Side-chain replacements in a minibinder against a DUF3168 protein

The target, a DUF3168 domain-containing protein from Eubacteriales: MTVYQVMDNLKSFILDAVKEAHLTTKNNEGKIPSVILGYLDPLDSEKDEQEDFPYIIIRYMDDQSEGDSSNLKLKLIFGVYSEDFLGWVDVLHLFELVKIAILKRPVFDFYTIDKPIKSSIPEEQPYPYFYGFMDLNLTIPQIQVEGV

The starting minibinder, 92 residues long: SLKERVFRAMQRLVRQILEFLGLPLGILEEIKDLKEGIRFAIAQFNSLRARKKALSGKNSEAAEAEKAKLRVQIRFVPASTVELQSVEVDSR

The predicted pose of the binder on its target:
């Protein structure tokens, strides 16, 4: 399974983990985060930028092959738009949903999400935008090629 | 060192913001550390938002073109700001 296929599978898992999110801060009631591989589209000139929110970006950081497995490092980037100054509370809520889902099922058919799971909020937030980060380490078993 | 790598990462990201917005590169010399780089990025973001808000309710072809340009700029600057913030949390 390629790194991209692992990331795409993780996207589906995270979408399921947050589909019942009950975000509570202004601008987020009833919204479910989009989950995006890699990067937001920066060239959308037609919609206001707050329409991209809330979101979770799954970003590739690096990978390292180790004989019969690979270690894949991913960073989840959480974005919340909120005009009531409490957008960081919705970020923490999203952290909780994702962490709970992972801790209930850390082993997948083609990868495992390793502990620890680190979450962080930056010191300064550009109000009304609130960001958070979650570092994941995945182990991907290598497919052994026989007899070639 | 880690301190040097963090400073160089900040300079690269701030330079990208300056180039994208057409601002003078001499501003880099005024930014002394990562916290100042983050604050600079947030200040640019706030300035762009204020410019777009000032065009609210204006529907001329020129105003609509400027708002479209500002939507792209505003998306780019938060993306670079998030990268600066990622450097900050990773450096703890």
């Amino acid at each position: 399974m390629t790194v991209y296929q692992v990331m795409d599978n993780l996207k589906s898992f995270i979408l399921d983990a947050v589909k019942e999110a009950h975000l509570t801060t202004k601008n987020n009631e009833g919204k479910i985060p989009s989950v995006i591989l890699g990067y937001l589209d920066p060239l959308d000139s037609e919609k206001d930028e707050q329409e991209d929110f809330p979101y979770i970006i799954i970003r590739y950081m690096d990978d390292q092959s180790e004989g019969d497995s690979s270690n894949l490092k991913l960073k989840l980037i959480f974005g919340v738009y909120s005009e009531d100054f409490l957008g960081w509370v919705d970020v923490l809520h999203l952290f909780e949903l994702v962490k709970i889902a992972i801790l209930k099922r850390p082993v997948f058919d083609f990868y495992t999400i390793d502990k620890p799971i680190k979450s962080s909020i930056p010191e300064e937030q550009p109000y009304p935008y609130f960001y958070g980060f979650m570092d994941l380490n995945l182990t991907i078993p290598q497919i052994q090629v026989e007899g070639v | 060192s880690l301190k040097e790598r963090v400073f160089r990462a900040m300079q690269r990201l701030v330079r990208q913001i300056l180039e994208f917005l057409g601002l003078p590169l001499g501003i880099l010399e005024e930014i002394k550390d990562l916290k100042e780089g983050i604050r600079f990025a947030i200040a640019q973001f706030n300035s762009l938002r204020a410019r777009k808000k000032a065009l609210s309710g204006k529907n001329s072809e020129a105003a609509e073109a400027e708002k479209a340009k500002l939507r792209v700029q505003i998306r780019f600057v938060p993306a670079s700001t998030v990268e600066l913030q990622s450097v900050e949390v990773d450096s703890r």

The site comprises a strand surface carrying target R59, K75, I77, Y129, Y131 and F133, a loop from I121 to P128, and an acidic stretch from D41 to D52. The binder meets it with helices 3 and 4. All structures and changes in binding described here are predicted, not measured. Every replacement is in the binder, and each mutant is compared with its parent, the best design so far.

Mutant 1. Relative to the parent, D90->S in helix 4 makes a poorer predicted binder. A salt bridge to target K75 becomes a hydrogen bond, and binder R75 also loses some contacts. The charge pair seems worth more than relief from the like charge of nearby target D135. D90 stays.

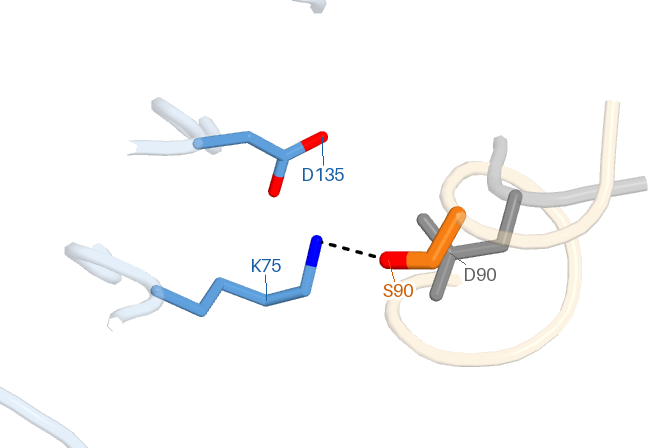
D90->S beside target K75 and D135, with the old side chain gray, the new one orange and target residues blue. Throughout, dashed lines are the polar contacts of just the one model drawn; the description keeps to bonds found in a majority of the models.

Mutant 2. After R39->K in helix 3, the binder is expected to hold the target about as tightly as the parent does. Lysine still lies against target E124 but loses the salt bridge, suggesting that this bridge adds little. R39 stays.

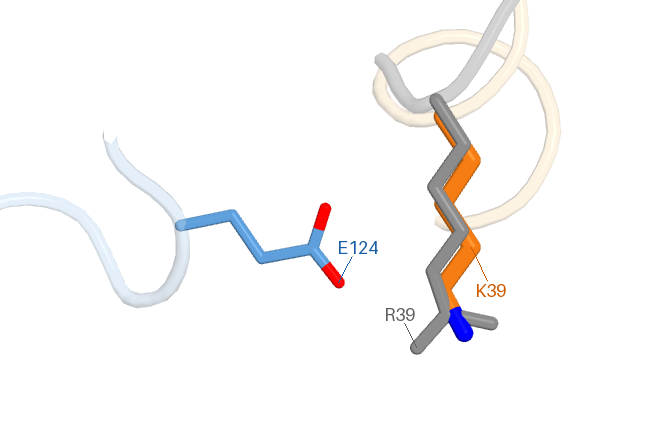
R39->K beside target E124.

Mutant 3. For Q85->I in helix 4, computed binding is steady. Isoleucine keeps the packing against target P122 and F133 but cannot hydrogen-bond to the E124 backbone. Its greater hydrophobicity may offset that loss. Q85 is retained.

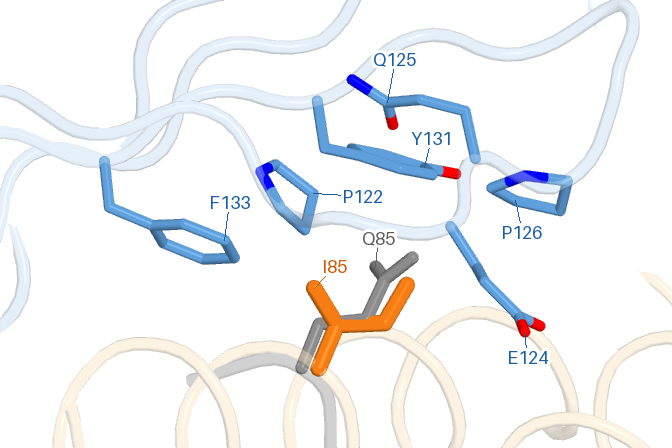
Q85->I with target P122, E124 and F133.

Mutant 4. Together, K52->E in helix 3 and A68->S and R71->A in helix 4 make a poorer predicted binder. K52 gives up salt bridges to target D48 and E49, and R71 loses its hold on target S45 and D48. None of the new residues makes a lasting contact. Removing positive charge opposite an acidic stretch is a plausible cause, though no single replacement can be blamed. All three are dropped.

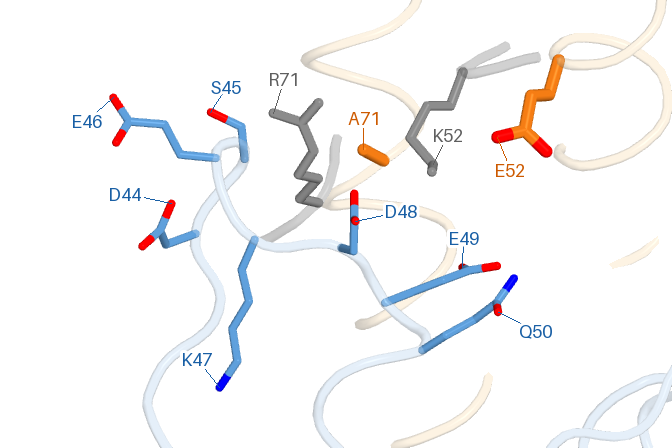
R71->A and K52->E with target S45, D48 and E49.

Mutant 5. After V82->T in helix 4, the modelled binder holds the target more tightly than the parent does. Valine touches target I77, Y131 and F133, whereas threonine, similar in shape but bearing a hydroxyl, touches only Y131 in this model. The contacts do not explain the gain. This mutant becomes the parent.

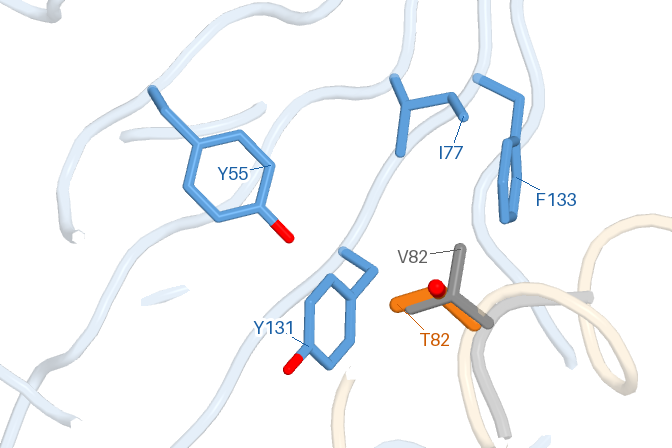
V82->T with target I77, Y131 and F133.

Mutant 6. For R49->Y in helix 3, predicted binding is lower. Tyrosine still rests on target P128, but trades a hydrogen bond to the target Y127 backbone for bonds to target Y81 and E83. These may not repay the cost of fitting a rigid ring here. R49 stays.

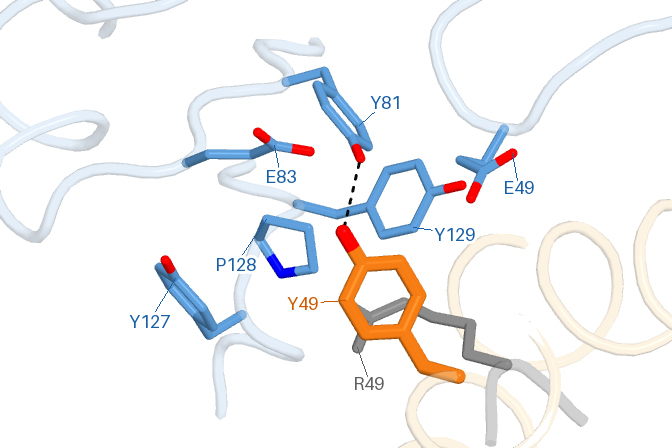
R49->Y with target Y81, E83, Y127 and P128.

Mutant 7. Relative to the parent, E83->W in helix 4 makes a far poorer predicted binder. The salt bridge to target R59 disappears, and tryptophan finds no stable partner on the target. Both the lost charge and the added bulk may contribute. The replacement is dropped.

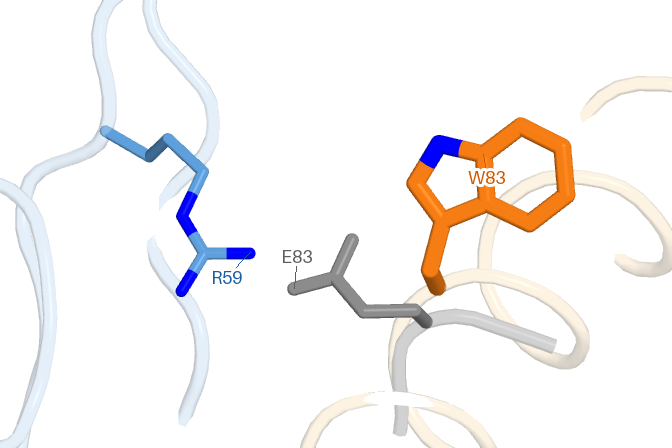
Binder E83->W beside target R59.

Mutant 8. After V6->T and F7->Y in helix 1 and T81->I in helix 4, the binder is predicted to hold on more tightly. Positions 6 and 7 stay off the interface, while isoleucine packs against target P126, which threonine only grazes. That nonpolar contact is a likely contributor, but it is not tested alone. The gain comes despite binder E83 losing its bridge to target R59. All three replacements pass into the new parent.

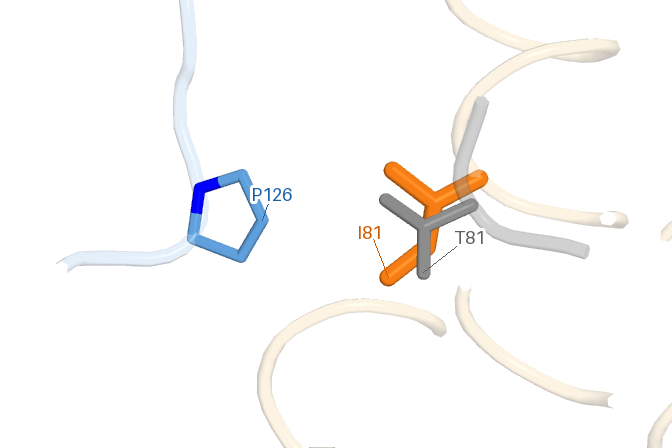
T81->I beside target P126.

Mutant 9. For K35->L in helix 3 with T82->S and Q85->H in helix 4, computed binding is far lower. The mutant cannot be placed reliably on the target, so its contacts are unknown. In the parent, K35 pairs with target E123, and T82 now reaches target I77, Y131 and F133. Q85 packs against target P122, Y131 and F133 and hydrogen-bonds to Q125 and the E124 backbone. Disturbing any of these could matter, and the set is dropped.

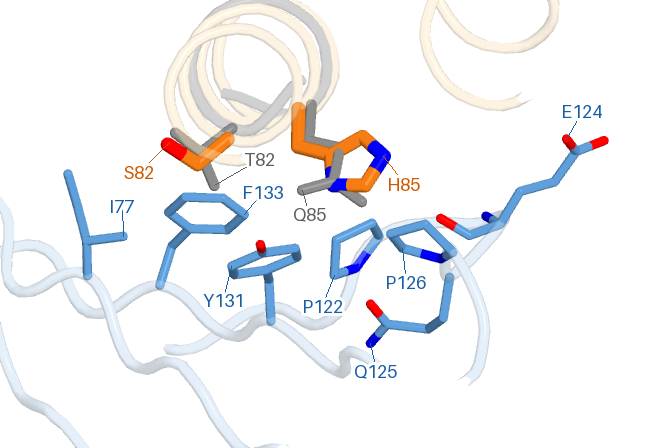
Q85->H and T82->S with target I77, P122, E124, Q125, Y131 and F133.

Mutant 10. Compared with the parent, R75->Y in helix 4 gives a much poorer predicted binder. Arginine forms a salt bridge with target D52 and hydrogen-bonds to the backbone of D44, K47 and D48. Tyrosine bonds to the target backbone at L40 and D41 instead, and binder V72 loses its packing on target L43 and S45. A neutral ring apparently cannot replace a charged group with several hydrogen-bond donors. R75 stays.

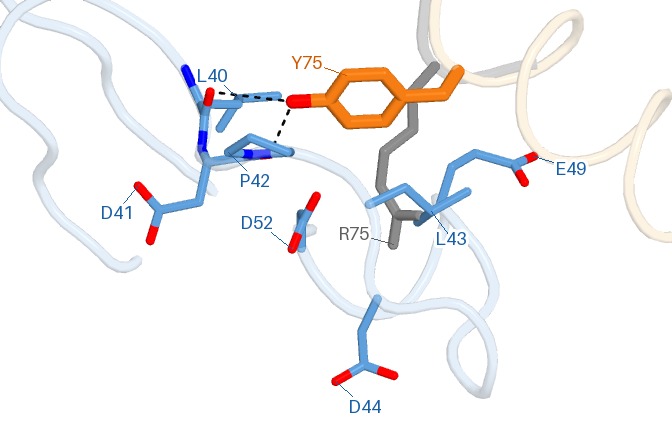
R75->Y with target L40, D41, P42, L43, D44 and D52.

Mutant 11. After N46->D in helix 3, the expected hold on the target is about as tight as the parent's. Both side chains only brush target Y127, so the added charge has little to act on. N46 is retained.

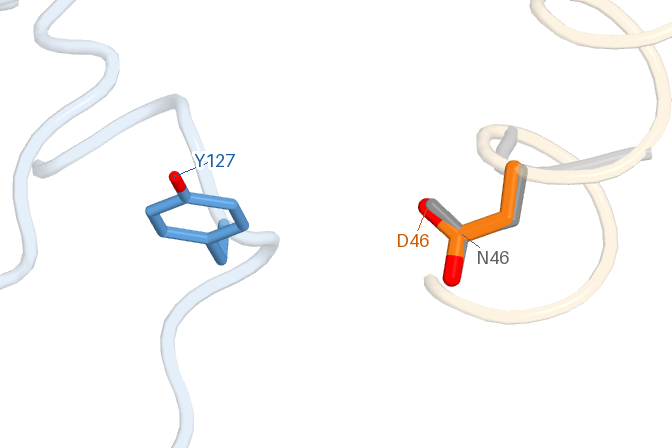
N46->D beside target Y127.

Mutant 12. For N46->S, predicted binding is steady. The shorter serine loses even the glancing contact with target Y127, which fits a position at the margin of the interface. The parent is unchanged.

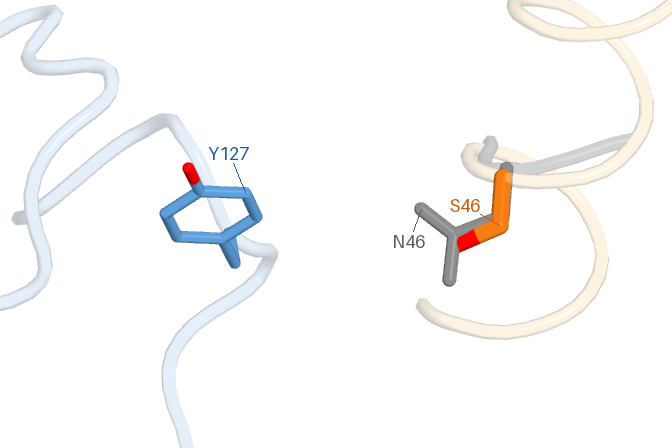
N46->S beside target Y127.

Mutant 13. Relative to the parent, R49->E makes a poorer binder in the model. In this parent, arginine forms a salt bridge with target E49 and lies against P128 and Y129. Glutamate hydrogen-bonds to target Y129 but puts a negative charge near target E49, and repulsion probably accounts for the loss. R49 stays.

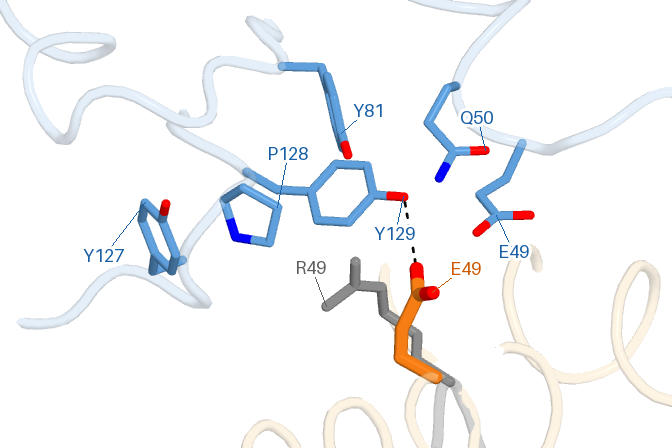
Binder R49->E with target E49, P128 and Y129.

Mutant 14. After K35->I, A68->H and E83->Y, the binder is predicted to hold the target more loosely. Histidine gains hydrogen bonds to target S45 and packs against S45 and E46. However, isoleucine forfeits the salt bridge to target E123, and tyrosine loses glutamate's faint contact with target R59. The losses seem to outweigh the gains, though their shares cannot be separated. None is carried forward.

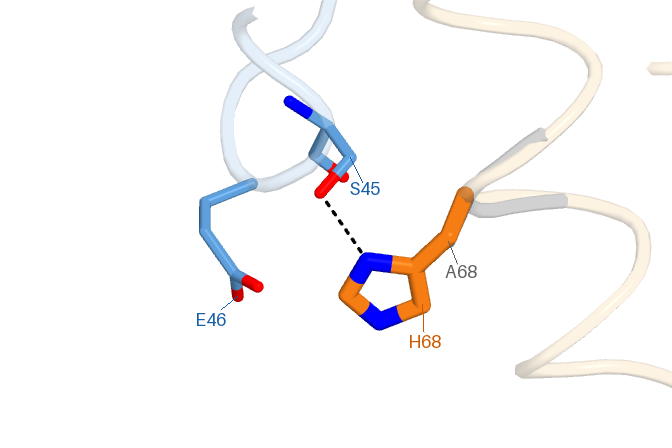
A68->H beside target S45 and E46.

Mutant 15. For P78->L in helix 4, computed binding is far higher. Proline scarcely reaches target Y131, whereas leucine settles against P126, Y129 and Y131. It probably fills a hydrophobic recess, and it may also steady the helix by restoring the backbone NH that proline lacks. The gain comes even though binder R71 loses its bridge to target D48. This mutant becomes the parent.

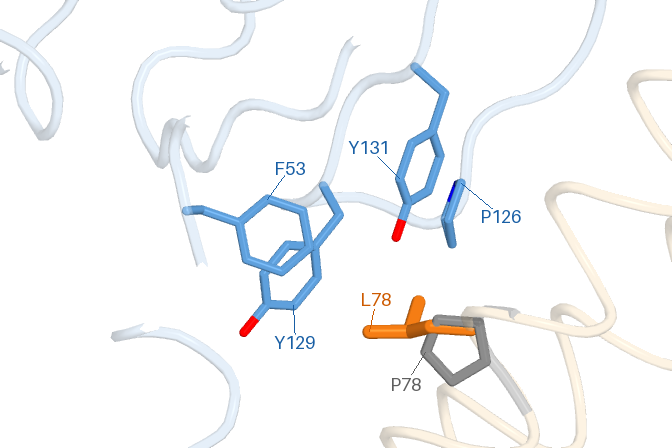
P78->L with target F53, P126, Y129 and Y131.

Mutant 16. Relative to the parent, K52->H makes an equivalent predicted binder. The salt bridges to target D48 and E49 give way to a slight touch on D48. Binder R71 regains its bridge to that aspartate, which may compensate. K52 stays.

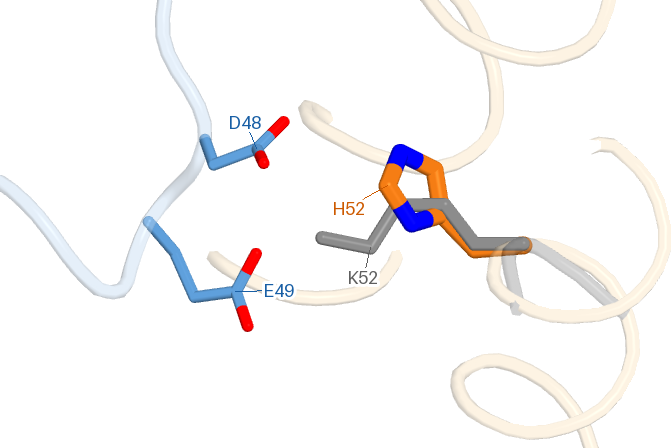
K52->H beside target D48 and E49.

Mutant 17. After A68->S, the modelled binder holds on about as tightly as the parent does. Packing against target S45 becomes a hydrogen bond to its backbone, apparently an even trade. This points toward the charge replacements as the trouble in mutant 4, although the parent differs. A68 is retained.

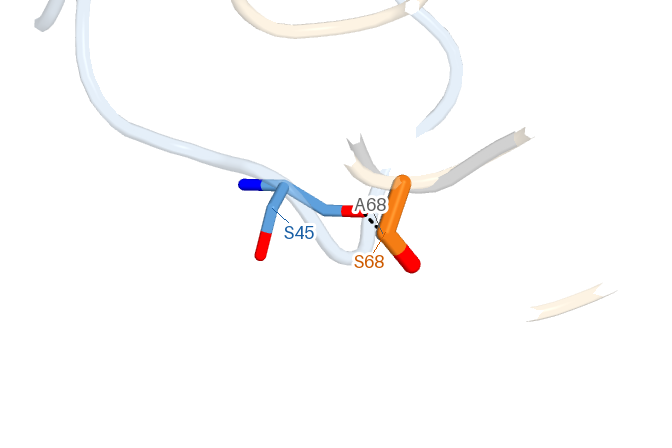
A68->S beside target S45.

Mutant 18. For R49->V, predicted binding is steady. Valine loses the contact with target P128 and makes no other. Arginine therefore looks dispensable in this parent, and the earlier losses at this position may reflect what tyrosine and glutamate introduce. The parent is unchanged.

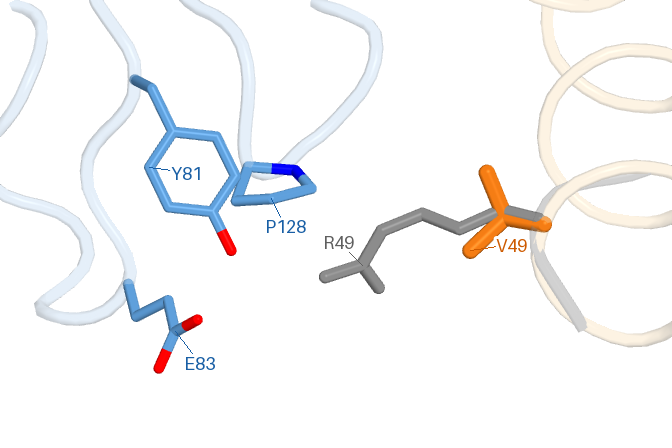
R49->V with target Y81, E83 and P128.

The best design is mutant 15, which carries V6->T, F7->Y, P78->L, T81->I and V82->T and is predicted to bind far better than the start.

Its sequence: SLKERTYRAMQRLVRQILEFLGLPLGILEEIKDLKEGIRFAIAQFNSLRARKKALSGKNSEAAEAEKAKLRVQIRFVLASITELQSVEVDSR

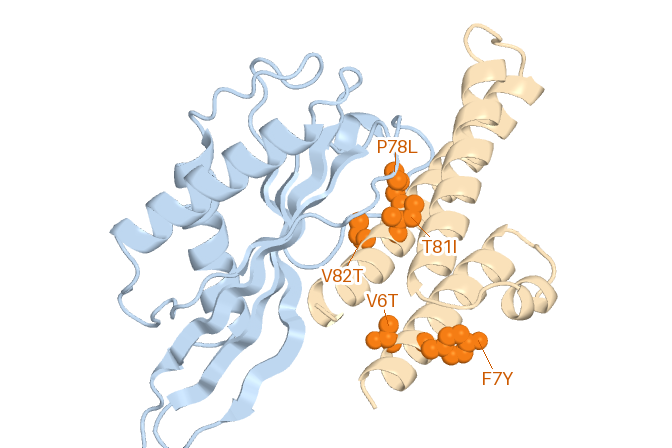
The final complex, with the target pale blue, the binder pale orange and side chains that differ from the start as orange spheres.

The predictions favor a binder whose helix 4 brings aliphatic side chains to target P126, Y129 and Y131. Leucine at binder position 78 has the clearest support, while isoleucine at 81 is supported only as part of a group. Beside them, threonine is preferred to valine at 82, and 85 accepts glutamine or isoleucine. Binder I42, F45 and V89 extend the packing but are untested.

Around this core, the predictions favor complementary charge: arginine at binder position 75 for target D52 and the nearby backbone, and aspartate at 90 for target K75. Glutamate at 83 is worth keeping, although its bridge to target R59 comes and goes. Lysine at 35 and a positive charge at 52 or 71 also look useful, mainly on the evidence of combined replacements. Binder positions 39, 46 and 68 tolerate the modest changes tried. The replacements to avoid are aromatic rings at binder positions 49, 75 and 83, an acid at 49, and loss of the charge at 90.